# Designing a minibinder for Shal_2512

The target is the UPF0352 protein Shal_2512 from *Shewanella halifaxensis*.

Target sequence: MAIQSKYSNTQVESIIAELLAVLEKHQAPTDLSLMALGNCVTHLLQNKVPAESRKVVTEQFAKALSQSVKTN

Starting binder sequence: MSEKEKVLEELEIMREILKFMREIIENEDDPSAKELLAIIDDLMSDIEELIEKIKKSGDELPDDIYILVELLIWMFNSLVKAVIKYIKKKLSQ

Predicted structure:
């Protein structure tokens, strides 16, 4: 059983598809793609997460990424 | 039901599902099962910590709490998929 995010699966999948299409359009190899996406995440964390919470949120994001790669 | 109560209920449900998944695989002794059990236990700990943080909050939850909830849901759904895949593999052996 999956727990439902407040965002629909359709909305999330559409955003993912558009992001990947941008990388494909630029023919970005894996190293460039990861650098670009990493800088996007950094930008959001720096500008959308309050300073006092930034360390905790960053650490949970990194954990979520690591776990998702490891288990799937 | 308040937003705080809705978030707490969702976290409790995730915790209960994790307990159930843990019971299903806890007696498996292979390295894959041991790795999944460690991830289950770690995620349960993270959920407990967030529940306690939310209980200390007032009725309005700060934005960072909502971000953390979505990250926990992401980790939870990834883990559920992995546990199901493991169980299917064991049943086909």
């Amino acid at each position: 059983m999956a727990i439902q995010s407040k965002y629909s699966n359709t909305q999330v999948e559409s955003i993912i598809a558009e992001l990947l299409a941008v990388l494909e359009k630029h023919q970005a190899p894996t190293d460039l793609s990861l650098m670009a996406l990493g800088n996007c995440v950094t930008h959001l964390l720096q500008n959308k997460v309050p300073a006092e919470s930034r360390k905790v949120v960053t650490e949970q994001f990194a954990k979520a990424l690591s776990q998702s790669v490891k288990t799937n | 039901m308040s937003e705080k109560e809705k978030v707490l209920e969702e976290l409790e449900i995730m915790r209960e599902i994790l307990k159930f998944m843990r019971e299903i695989i806890e007696n498996e002794d292979d390295p894959s099962a041991k790795e999944l059990l460690a991830i289950i236990d770690d995620l349960m700990s993270d959920i407990e910590e967030l529940i306690e943080k939310i209980k200390k909050s007032g009725d309005e939850l700060p934005d960072d709490i909502y971000i953390l909830v979505e990250l926990l849901i992401w980790m939870f759904n990834s883990l559920v998929k992995a546990v199901i895949k493991y169980i299917k593999k064991k049943l086909s052996q």

Every structure and binding outcome described here is a computational prediction, not a measurement.

## Mutant 1

What's the likely effect of Asp42Asn + Tyr66Trp + Glu70Asp in the binder?

No real change is predicted, so the starting design stays. On helix 2, Asn42 trades a salt bridge with target Lys63 for a hydrogen bond. On helix 3, Trp66 rests against target Lys6, while the shorter Asp70 loses glutamate's hydrogen bonds to target Ser5 and the Lys6 backbone. Gains and losses may cancel.

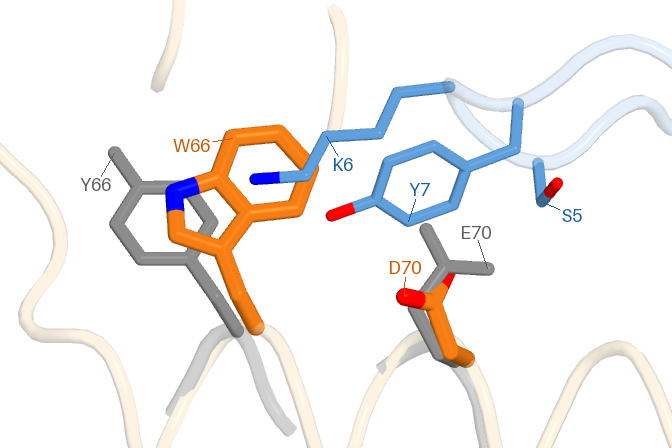
Glu70Asp and Tyr66Trp near target Ser5, Lys6 and Tyr7, with old side chains gray, new ones orange and target residues blue. Here and below, any dashes link polar atoms that lie close in one sampled model; a bond that most other predictions lack is treated as absent in the text.

## Mutant 2

Is Glu52Lys + Tyr66His predicted to improve, impair or maintain binding?

It is predicted to maintain binding, and the starting design stays. Binder position 52, on helix 2, has no lasting target contact with either charge, and His66, like tyrosine, only grazes target Lys6.

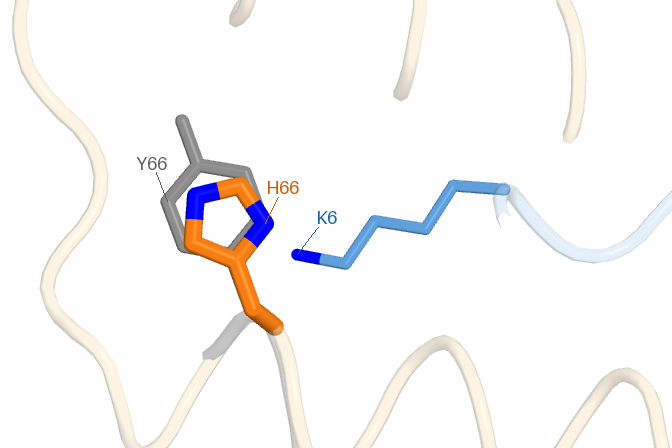
Tyr66His near target Lys6.

## Mutant 3

Should Ser57Met + Met75Thr be considered a gain-of-binding mutant?

Yes, it is predicted to gain binding and becomes the best design so far. On helix 3, Met75 lies against target Lys63, Ala64 and Gln67. The smaller threonine keeps its packing on Ala64 and Gln67 and hydrogen-bonds to the Ala64 backbone, while binder Asp46 gains a hydrogen bond to target Gln60. Binder loop position 57 has no steady contact either way, so Thr75 is the likelier contributor, though it is not tested alone.

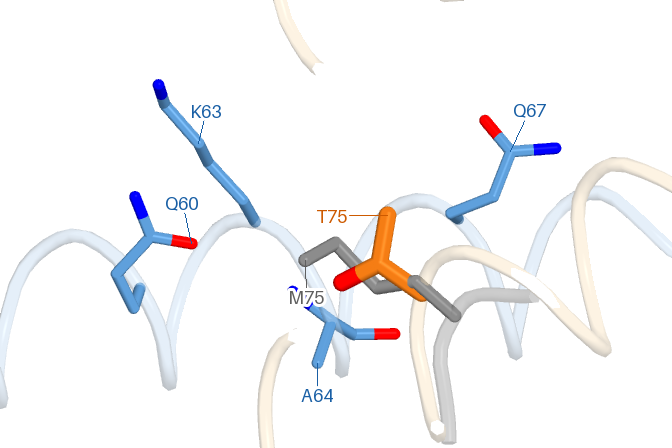
Met75Thr near target Gln60, Lys63, Ala64 and Gln67.

## Mutant 4

What's the likely effect of Met14Tyr + Tyr66Trp?

A loss in binding is predicted, so mutant 3 remains best. On helix 1, Tyr14 touches target Ile3 as methionine does, and Trp66 only brushes target Lys6. Elsewhere, binder Ile73 loses target Ile3 and binder Thr75 loses target Ala64. A rigid ring at position 14 may disturb the surrounding fit.

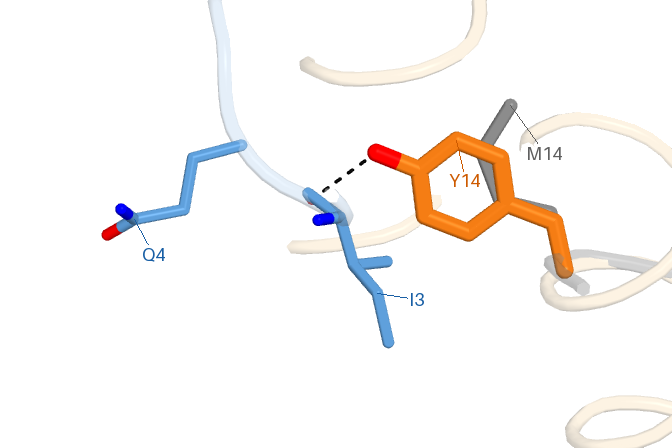
Met14Tyr near target Ile3 and Gln4.

## Mutant 5

Is Glu10Asp + Leu71Val + Leu79Phe predicted to improve, impair or maintain binding?

It is expected to impair binding and is set aside. Leu71, on helix 3, packs against target Gln60 and Phe61, but the shorter valine reaches only Gln60. Asp10, on helix 1, settles against target Ile3, and Phe79, on helix 3, keeps leucine's contact with target Gln67. Losing hydrophobic contact with Phe61 is a plausible cost, although binder Ile39 also loses Gln67.

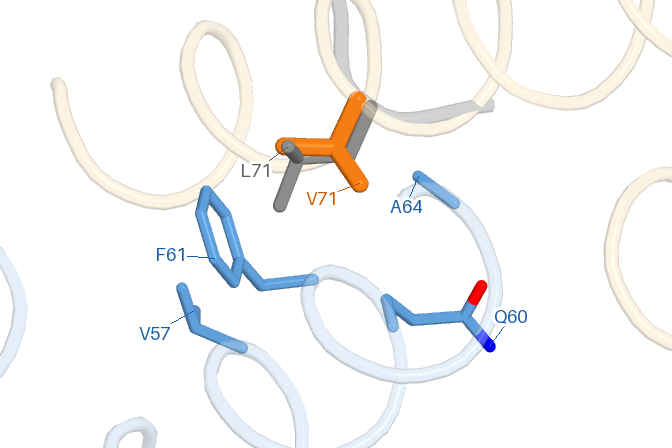
Leu71Val near target Val57, Gln60, Phe61 and Ala64.

## Mutant 6

Should Glu70Ala + Leu79Phe be considered a gain-of-binding mutant?

No, it is predicted to lose binding, leaving mutant 3 ahead. Alanine cannot make Glu70's hydrogen bonds to target Ser5 and the Lys6 backbone, and it loses the packing on Ser5 and Tyr7. Phe79 still meets target Gln67, but binder Ile39 again loses that residue, so either substitution could be responsible.

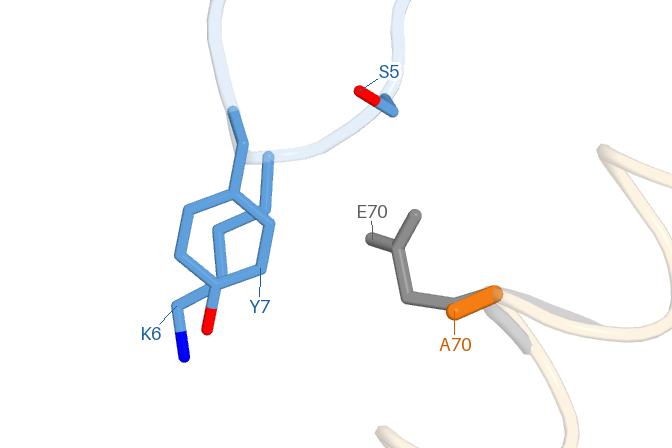
Glu70Ala near target Ser5, Lys6 and Tyr7.

## Mutant 7

What's the likely effect of Ile73Thr + Leu79Ser + Lys81Ser?

No real change is expected, so mutant 3 stays. Along helix 3, Thr73 shifts from target Ile3 to Gln4, while the small Ser79 and Ser81 largely withdraw from target Gln67 and Thr71, respectively. These contacts appear dispensable, or are offset as binder Leu71 gains target Val57.

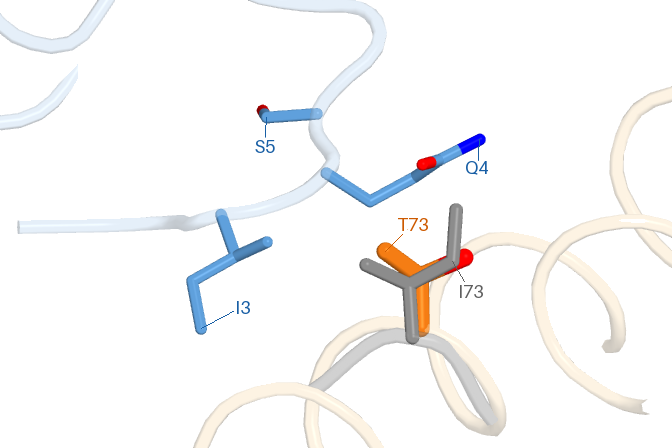
Ile73Thr near target Ile3, Gln4 and Ser5.

## Mutant 8

Is Tyr66His + Ala82Gln + Lys85Asn predicted to improve, impair or maintain binding?

It is predicted to improve binding and becomes the best design so far. Ala82, late in helix 3, hardly reaches the target. Glutamine's longer side chain hydrogen-bonds to target Gln67, including its backbone, and lies against target Lys70 and Thr71. His66 and Asn85, like their predecessors, only skim target Lys6 and Asn72, respectively. This points to Gln82 without isolating it.

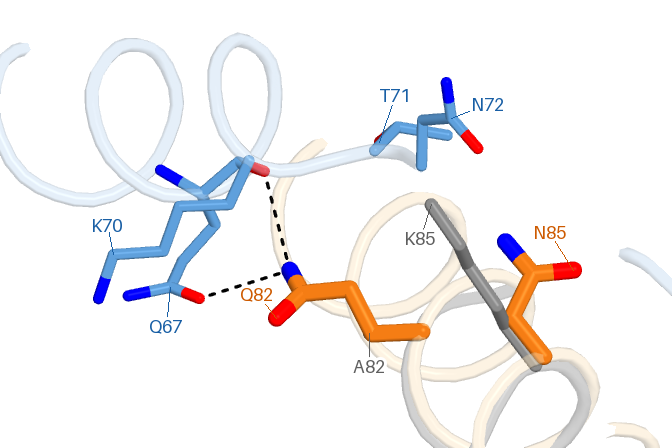
Ala82Gln and Lys85Asn near target Gln67, Lys70, Thr71 and Asn72.

## Mutant 9

Should Met14Ile + Leu68Trp + Glu70Ser be considered a gain-of-binding mutant?

No, binding is predicted to weaken, so mutant 8 remains best. Ile14 loses methionine's contact with target Ile3. On helix 3, the bulky Trp68 keeps target Val56 and Gln60 but misses Val57, which leucine covers. Ser70 seems too short to hydrogen-bond with target Ser5 and Lys6. Any of these losses could matter.

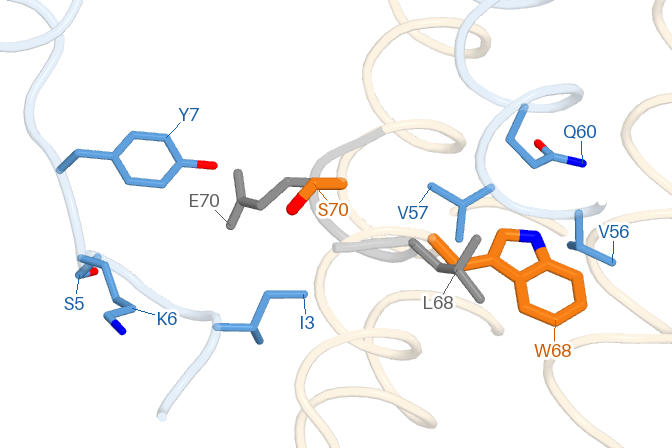
Leu68Trp and Glu70Ser near target Ile3, Ser5, Lys6, Tyr7, Val56, Val57 and Gln60.

## Mutant 10

What's the likely effect of Ile13Phe + Asp46Lys?

A loss in binding is expected, and the mutant is dropped. On helix 2, Asp46 hydrogen-bonds to target Gln60 and forms a salt bridge with target Lys63. Lysine does neither and brings a like charge near Lys63, whose bridge with binder Asp42 also disappears. This probably outweighs the closer packing of Phe13, on helix 1, against target Ile3.

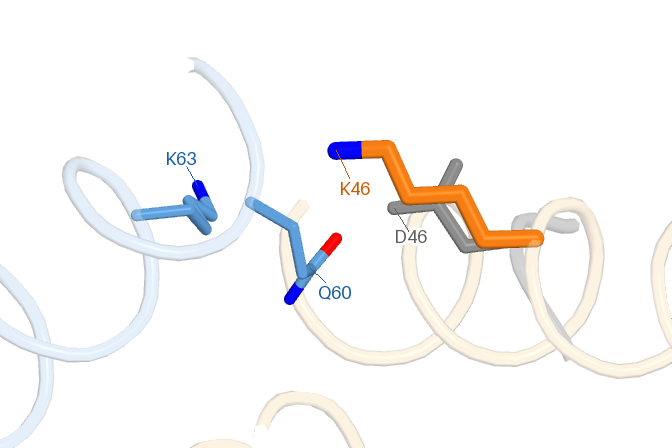
Asp46Lys near target Gln60 and Lys63.

## Mutant 11

Is Glu10His + Glu70Ala predicted to improve, impair or maintain binding?

It is predicted to impair binding, so mutant 8 stays. Binder position 10 remains at the fringe of the interface, while Ala70 again gives up the hydrogen bonds to target Ser5 and Lys6. Every mutant with alanine or serine here fares worse, whereas the one with aspartate holds level, suggesting that negative charge near Lys6 matters alongside reach.

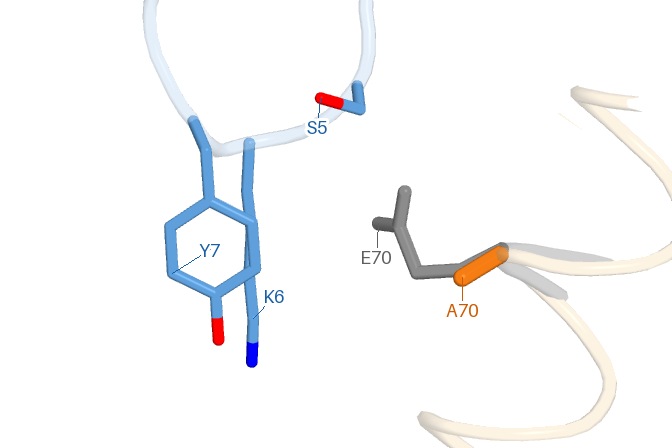
Glu70Ala near target Ser5, Lys6 and Tyr7.

## Mutant 12

Should Glu10Thr + Ile39Asp be considered a gain-of-binding mutant?

Yes, it is predicted to gain binding and becomes the best design so far. Ile39, on helix 2, offers target Gln67 only nonpolar contact. Aspartate keeps that contact, hydrogen-bonds to Gln67 and forms a salt bridge with target Lys70. Since Thr10 merely grazes target Ile3, the better match to this polar, positively charged patch probably explains the gain.

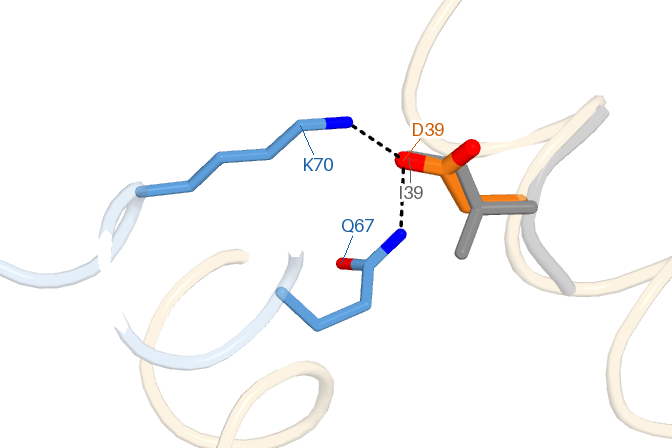
Ile39Asp near target Gln67 and Lys70.

## Mutant 13

What's the likely effect of Asp42Val + Thr75Val?

A large loss in binding is predicted, leaving mutant 12 ahead. Val42 cannot form aspartate's salt bridge with target Lys63. Val75 touches target Ala64 as well as Gln67, but lacks threonine's hydroxyl. Because Thr75 shows no steady hydrogen bond in mutant 12, losing a polar partner for Lys63 is the more evident explanation, though both substitutions may contribute.

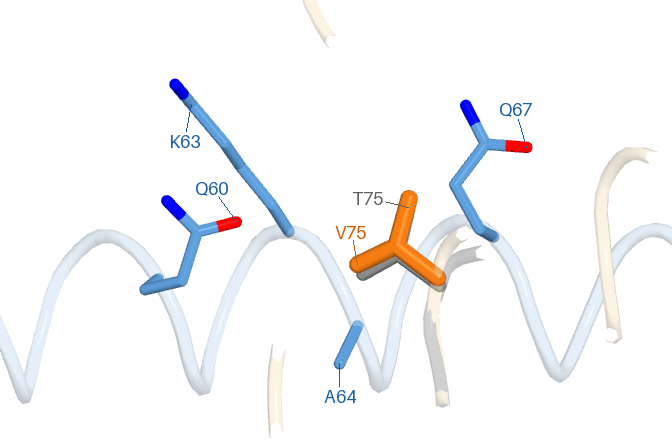
Thr75Val near target Gln60, Lys63, Ala64 and Gln67.

## Mutant 14

Is Asp42Trp + Trp74Tyr predicted to improve, impair or maintain binding?

It is expected to impair binding greatly and is discarded. Trp74, on helix 3, spans target Phe61, Ala64, Leu65 and Ser68. The smaller tyrosine hydrogen-bonds to Ser68 but loses the hydrophobic Phe61 and Leu65. Trp42 leans on target Lys63 without balancing its charge. Both changes plausibly hurt.

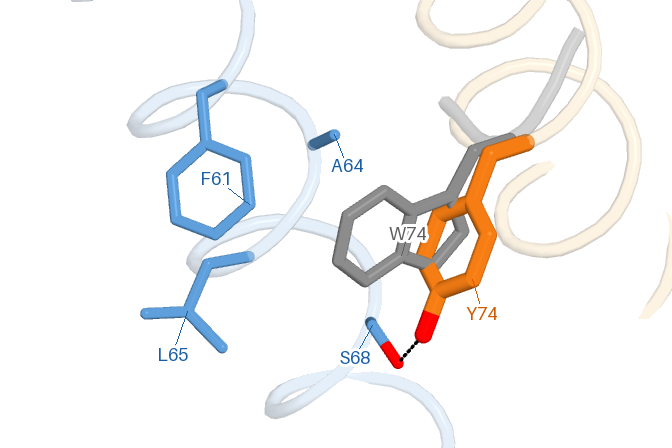
Trp74Tyr near target Phe61, Ala64, Leu65 and Ser68.

## Mutant 15

Should Asp42Ser + Phe76His be considered a gain-of-binding mutant?

Yes, stronger binding is predicted, making it the best design so far. Ser42 replaces the salt bridge to target Lys63 with a hydrogen bond. His76, on helix 3, packs against target Ile3 as phenylalanine does, and binder Leu79 regains target Gln67. These contacts do not clearly explain the gain. Taken with the asparagine, valine and tryptophan mutants, they suggest that position 42 needs a polar group but not necessarily a charge.

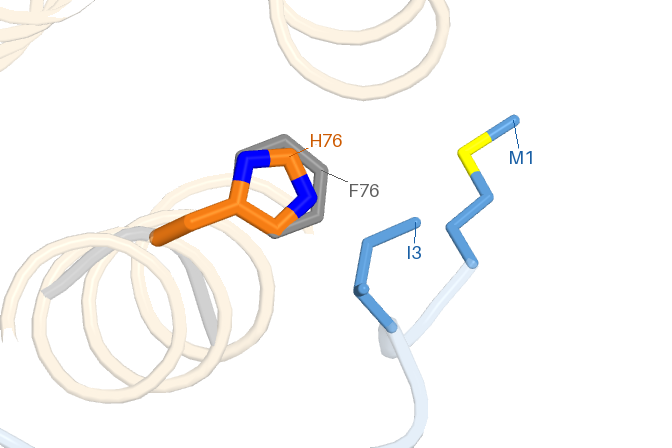
Phe76His near target Met1 and Ile3.

## Mutant 16

What's the likely effect of Leu68Lys + Ile73Val?

A large loss in binding is predicted, so mutant 15 stays. Lys68 keeps leucine's contacts with target Val56, Val57 and Gln60, and Val73 still meets target Ile3, but binder Asp46 loses its hydrogen bond to Gln60. The contacts alone hardly explain so large a drop. Placing a charge against the hydrophobic valines may be costly.

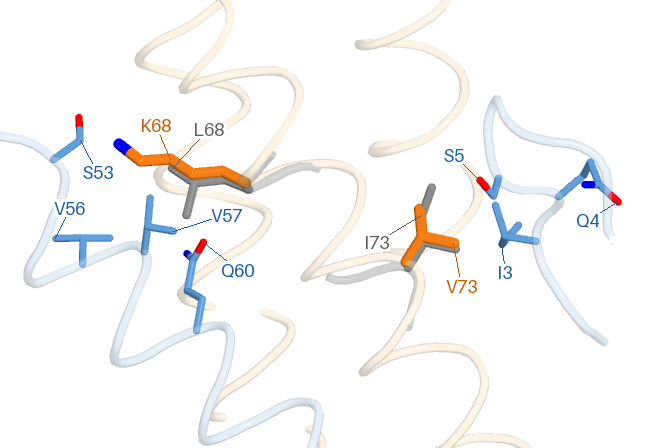
Leu68Lys and Ile73Val near target Ile3, Gln4, Ser5, Ser53, Val56, Val57 and Gln60.

## What this target wants from a binder

Mutant 15 is the best design overall, with a confidently modelled interface and much better predicted binding than the start. It carries Glu10Thr + Ile39Asp + Asp42Ser + Ser57Met + Tyr66His + Met75Thr + Phe76His + Ala82Gln + Lys85Asn.

Final binder sequence: MSEKEKVLETLEIMREILKFMREIIENEDDPSAKELLADIDSLMSDIEELIEKIKKMGDELPDDIHILVELLIWTHNSLVKQVINYIKKKLSQ

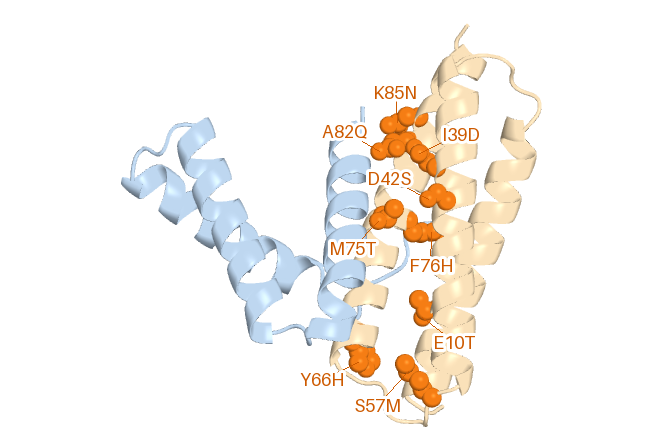
The final complex, with the target pale blue, the binder pale orange and side chains that differ from the start as orange spheres.

The predictions favor a hydrophobic center on binder helix 3: Leu68 against target Val56 and Val57, Leu71 against target Phe61, and the large Trp74 across target Phe61 and Leu65. Beside it, they favor polar side chains: Thr75 at the target Ala64 backbone, Gln82 and Asp39 at target Gln67 and Lys70, and Asp46 with a small hydrogen-bonding residue at position 42 facing target Lys63. At the target's N-terminus, they favor an acidic residue at binder position 70 near Ser5 and Lys6, and Met14 against Ile3.

Since substitutions are only tested in groups, the cautions are inferences. The predictions disfavor smaller side chains at binder positions 71 and 74, tryptophan or lysine at 68, lysine at 46, hydrophobic residues at 42, and alanine or serine at 70.